# Substitutions in a minibinder against an OsmC family protein

The target was an OsmC family protein from the Terrabacteria group, possibly a single domain of it.

Target sequence: MTFEQTAHPFDEAALHETEKTNPNPGDTRLWVERTGVRRYTGRSSRGAQVQVGSVSDEGAFTPGELLKIALAACSGLASDQPLSRRLGETYDAKFYVSGAPDRENEVYPVLDEVLELDLSELDANAQERLMLVVERAIDRTCTVGRTLKAGTQVRLVIEGES

Starting binder, 83 residues: SNKEIAEIIREIARRLYERAREVFERNPTPEARRSFDRIDKLYKLIIKLGELIGDDDEEPIADLIDFLADLIDMVIRFIRRNQ

In silico complex, binder last:
Amino acid sequence: MTFEQTAHPFDEAALHETEKTNPNPGDTRLWVERTGVRRYTGRSSRGAQVQVGSVSDEGAFTPGELLKIALAACSGLASDQPLSRRLGETYDAKFYVSGAPDRENEVYPVLDEVLELDLSELDANAQERLMLVVERAIDRTCTVGRTLKAGTQVRLVIEGES
Amino acid sequence: SNKEIAEIIREIARRLYERAREVFERNPTPEARRSFDRIDKLYKLIIKLGELIGDDDEEPIADLIDFLADLIDMVIRFIRRNQ
């Protein structure tokens, strides 16, 4: 994470104000708690959990893996209405997601998704039409994908003593 | 017919796209480029989907109408900001 040089050391209230006003009062709270050496547990106020660690930690995702899974799941949710409307509520789908890091710059320059579906009940034109509608739904409503494409600012406040 | 409706939608989309392109080419800032690229992508989707519609394909017409409504909104906002 890169700390922006434009941050104001004297304006801690403005930085905390950003954190305080980010969620609506009823929104899910999120945090990540260090629960072991190089091991974290992500938690929500709704009781959801995820284990975070390195590739060698069984039962844990790396942060990069979670970024990719968040993208794929967001695409899945964004595509659910057009797919379920055309294929039925019980349709099966898998989103595969990948992307190698650029280790010199510590980014993922490209993330790739592949949506796997059984479209065998549709003719070729119907398949192509459905794929175009799904592509639009993901492009329009996948907040995670849209956030990555926009290049969102990240802000950090470190608190040891207030 | 659905085929004729799709042709009409595609022609409307072409006119909107052409107007947006004229506005963009007059002032091709990086911000205008990003907005125009979104317009270009939706326009191409409308053309492609419209080419796939036959007379017995009523459901995709609703999708085309929704996409056209989006394009109209995007182009109007784009012109207001860049003209």

The target's site was helical, with hydrophobic L132 and V133 among charged residues including R85, E128, R129, R136, D139 and R140. All structures and binding outcomes here were computed predictions, not measurements. Each step modified the baseline, meaning the best design so far, and was judged against it.

## Step 1: K to H at position 48, E to I at position 59

The binder's K48, in helix 2, lay against target L132, while E59, in helix 3, formed a salt bridge with target R85. The predicted effect was strongly negative. The variant could not be placed reliably on the target. Losing the salt bridge may have contributed, but the two substitutions were not separated.

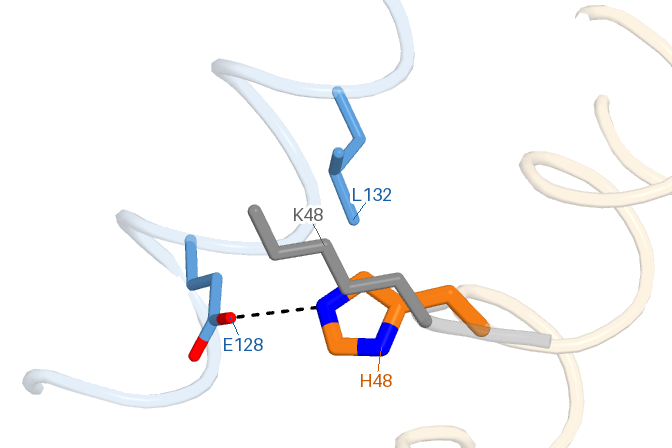
K to H at position 48 near target E128 and L132, with the old side chain gray, the new one orange and target residues blue. In every panel, a dashed line is a polar contact in that particular model; some don't hold up in repeat predictions, and the text doesn't count them.

## Step 2: E to A at position 59

This substitution removed the carboxylate that paired with target R85. It had a negative predicted effect. Again the binding geometry was uncertain, suggesting that the charge pair helped anchor helix 3.

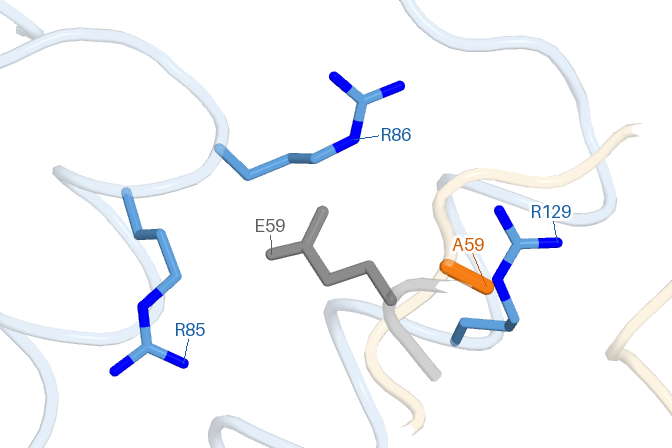
E to A at position 59, with target R85, R86 and R129.

## Step 3: K to R at position 48

The binder's lysine rested on target L132. With arginine, the predicted effect was positive, and the variant became the baseline. R48 kept that contact and also reached target E128, packing against it and forming a salt bridge. Arginine's longer reach and broad charged group probably suited this spot.

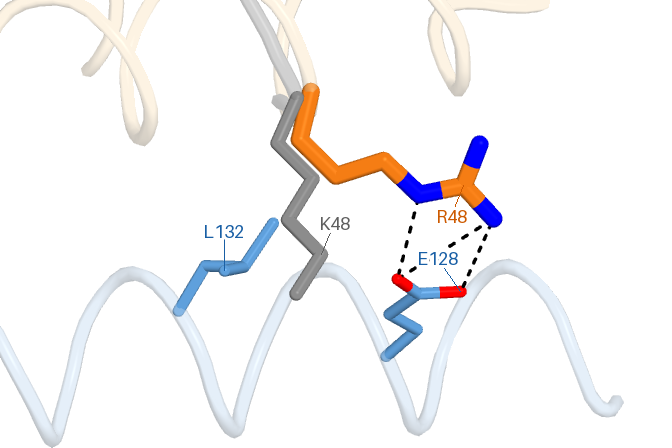
K to R at position 48, with target E128 and L132.

## Step 4: E to R at position 7, F to M at position 67

Binder E7, in helix 1, had no stable target contact, whereas F67, in helix 3, covered target V133 and R136. The prediction came out negative. M67 kept both partners and R7 found none, but binder L49 lost its packing on target L132. That loss may have mattered, though neither substitution could be singled out.

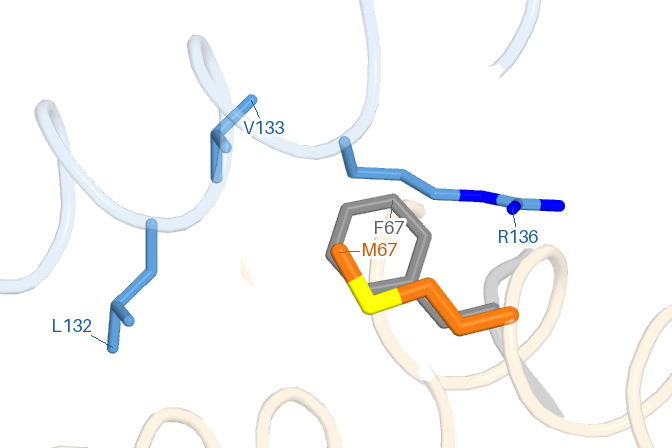
F to M at position 67, with target L132, V133 and R136.

## Step 5: K to H at position 41, L to K at 45, L to Y at 49, D to W at 63

In helix 2, binder K41 paired with target D139, and L45 and L49 together covered target R129, L132 and R136. Binder D63, in helix 3, bridged to target R85 and touched V133. A large negative effect was predicted. No dependable complex emerged, plausibly because charge and bulk disrupted the packing around the target's hydrophobic patch.

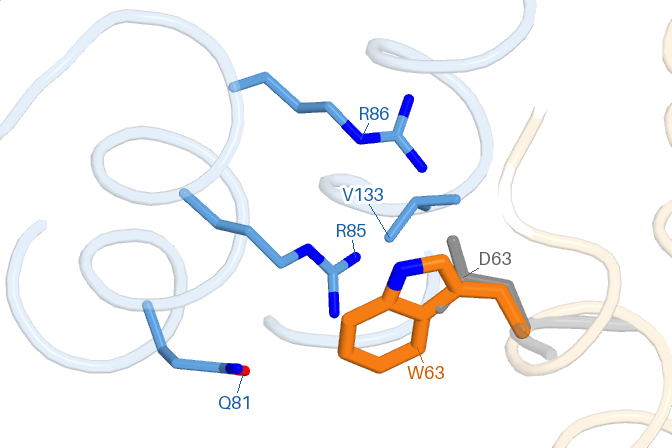
D to W at position 63, overlaid on the earlier design's pose, with target Q81, R85, R86 and V133.

## Step 6: K to L at position 41, F to M at position 67

Binder K41 formed a salt bridge with target D139 but sat near the similarly charged target K149. Binder F67 touched target V133 and R136. The predicted effect was positive, and both substitutions were carried forward.

L41 packed against target D139, whose salt bridge passed to binder R38, itself near target R146. M67 kept the phenylalanine's partners, while binder L42 and L52 lost packing and a hydrogen bond, respectively. Since M67 had also appeared in the negative step 4, leucine seemed the likelier contributor, perhaps by relieving repulsion, but it was not tested alone.

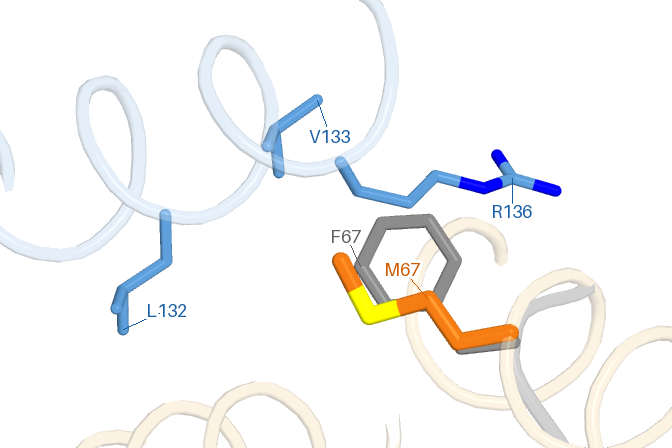
F to M at position 67 beside target L132, V133 and R136.

## Step 7: L to Y at position 45, D to W at 57, D to Y at 66, D to W at 70

Binder L45 lay across target L132, E135 and R136, and the binder's loop residue D57 paired with target R129. In helix 3, D66 grazed target R136, and D70 bridged target R136 and R140. Together the substitutions had a strongly negative predicted effect. The binder's placement became uncertain, possibly because three acids facing an arginine-rich surface had become bulky neutral rings.

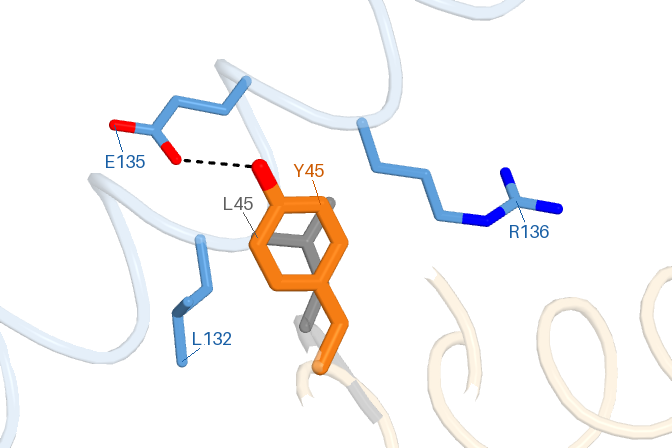
L to Y at position 45, with target L132, E135 and R136.

## Step 8: R to H at position 48

Binder R48 touched target L132 and held a salt bridge to target E128. Histidine's predicted effect was negative. It retained the packing but offered E128 only a hydrogen bond, and new salt bridges from binder D66 to target R136 and R140 did not compensate. Being mostly uncharged, histidine was probably a poorer partner for glutamate.

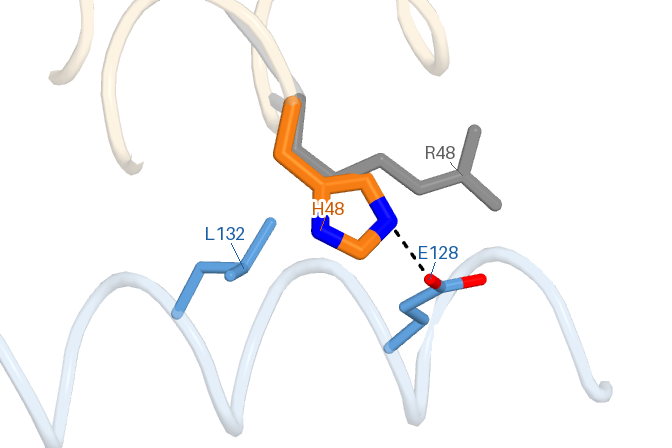
R to H at position 48, with target E128 and L132.

## Step 9: L to N at position 41, D to W at position 70

Binder L41 leaned on target D139, and D70 paired with target R136 and R140. The outcome was predicted to be strongly negative. As in step 7, which shared W70, no reliable arrangement was found. This hinted that the double salt bridge mattered, although position 70 never changed alone.

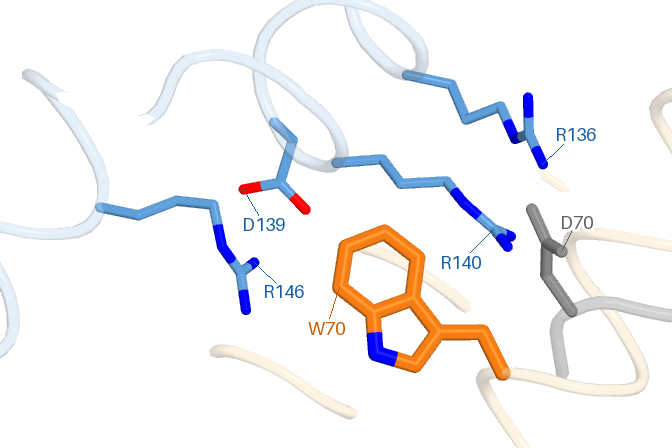
D to W at position 70, with target R136, D139, R140 and R146.

## Step 10: R to Y at position 38, L to I at position 52

In helix 2, binder R38 paired with target D139. Binder L52 touched target N125, E128 and R129, with a backbone hydrogen bond to N125. The predicted effect was large and negative. Y38 packed against target D139 and R146 without a salt bridge, and I52 lost target N125. Either loss could have been responsible.

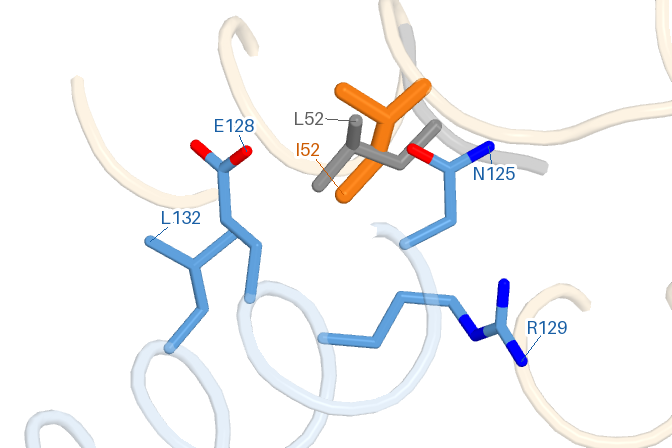
L to I at position 52, with target N125, E128, R129 and L132.

## Step 11: R to F at position 34, L to I at 42, E to D at 58, A to N at 69

In helix 2, binder R34 only brushed target K149 and A150, as L42 did target R136. In helix 3, E58 and A69 had no lasting target contacts. This set gave a positive predicted effect and entered the baseline.

F34 now packed against target K149 and A150, I42 made only light contact, and D58 and N69 made no stable ones. Binder M67 gained target L132, while D63 lost its bridge to target R85. Placing a nonpolar ring rather than a positive charge beside a lysine was a plausible, unisolated explanation.

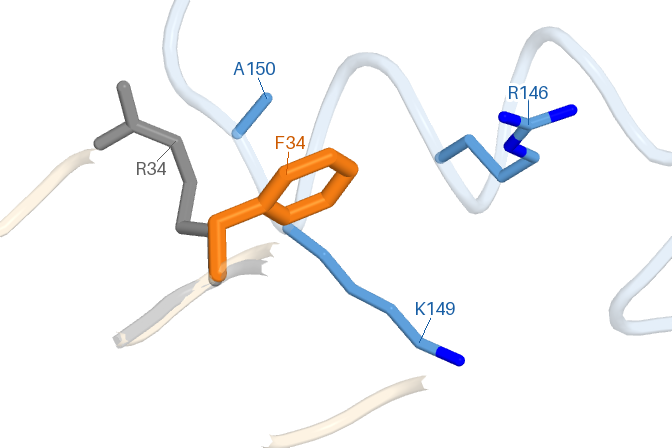
R to F at position 34, with the old binder overlaid on the new pose, near target R146, K149 and A150.

## Step 12: E to R at position 7, K to Q at position 44

Neither binder E7 nor K44, in helix 2, touched the target consistently. The prediction was positive, so both substitutions were kept. The new residues also lacked stable contacts, but binder F34 gained packing on target R146, and R38 on target D139 while nearing target K149. Any benefit was presumably indirect.

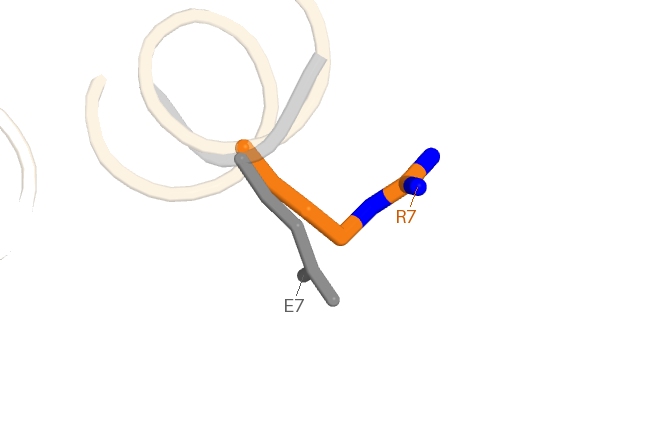
E to R at position 7, with no target residue close enough to draw.

## Step 13: D to E at position 73

Binder D73, in helix 3, had no regular target partner. Lengthening it had a negative predicted effect. E73 found no partner either, while binder R38 and I42 lost packing on target D139 and R136, respectively. The contacts did not reveal why.

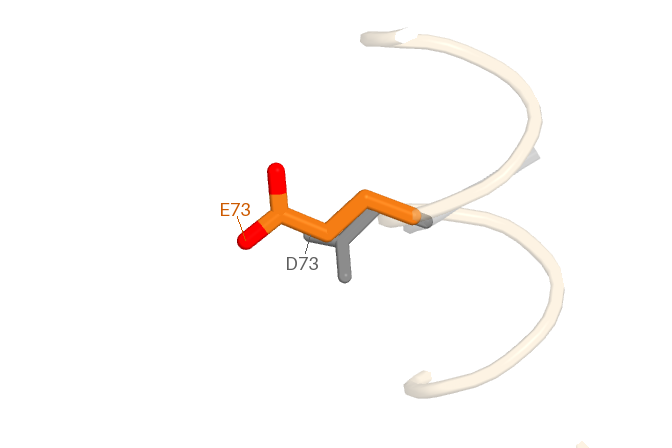
D to E at position 73, with no target residue nearby.

## Step 14: I to R at position 65

Binder I65, also in helix 3, made no persistent target contact. The predicted effect was strongly negative. R65 did not engage the target, and binder F34 and R38 lost some packing, although D63 regained target R85. The new charge may have disturbed the binder's own fold.

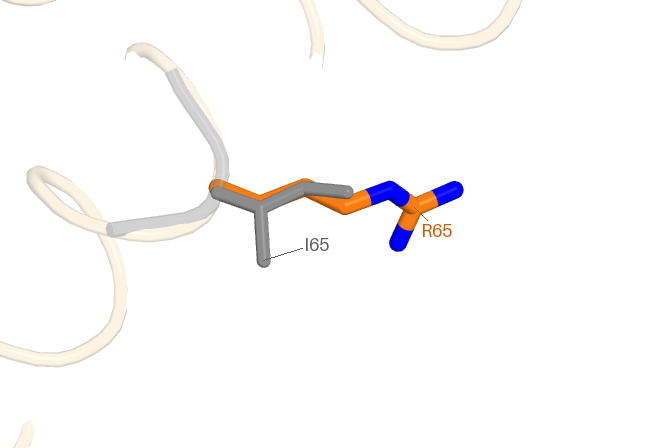
I to R at position 65, with no target residue within drawing range.

## Step 15: F to R at position 34, L to Y at 45, R to K at 48, D to E at 58

Binder F34 covered target R146, K149 and A150, L45 covered target L132, E135 and R136, and R48 paired with target E128. Binder D58 had no stable partner. A strongly negative effect was predicted. Y45 kept the leucine's partners and E58 gained none, but R34 disengaged, K48 lost target E128, and R38 lost target D139. These losses along helix 2 probably outweighed new salt bridges from helix 3.

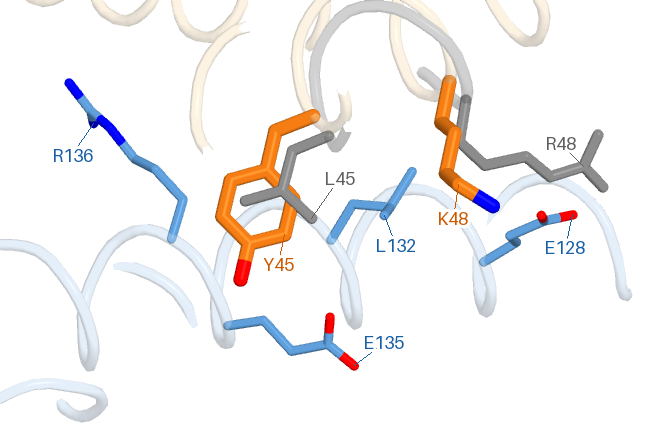
L to Y at position 45 and R to K at position 48, with target E128, L132, E135 and R136.

## The final design

The best design came from step 12 and also carried the substitutions of steps 3, 6 and 11. Relative to the start, the predicted effect was strongly positive, and the interface was modelled with confidence.

Final sequence: SNKEIARIIREIARRLYERAREVFERNPTPEARFSFDRIDLIYQLIIRLGELIGDDDDEPIADLIDMLNDLIDMVIRFIRRNQ

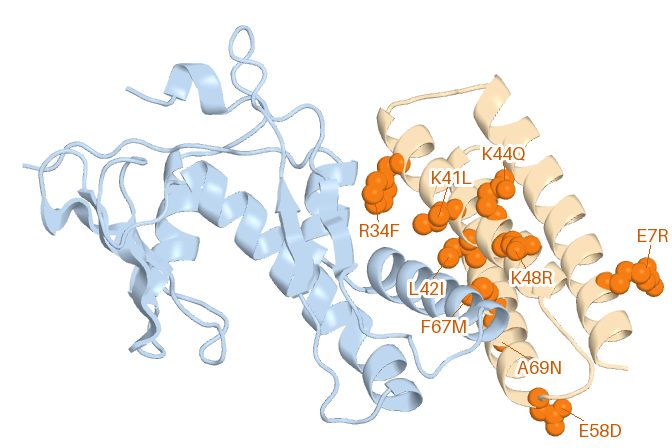
The final complex, with the target pale blue, the binder pale orange and side chains that differ from the start as orange spheres.

## What this target wanted from a binder

The predictions favored a nonpolar center, with binder L45, L49, L52 and M67 covering target L132, V133 and neighboring side chains. Around it, they favored complementary charges: binder E59 against target R85, D70 against target R136 and R140, R38 against target D139, and R48 against target E128. Single substitutions supported glutamate over alanine at 59, and arginine over lysine or histidine at 48. Nonpolar binder F34 and L41 were favored too, though only tested in combinations.

The predictions disfavored variants that removed the anchoring acids, brought charge or bulky rings into the central leucines, or put arginine at 65. Even the conservative change at 73 was unfavorable, so lacking target contacts did not make a position free to vary.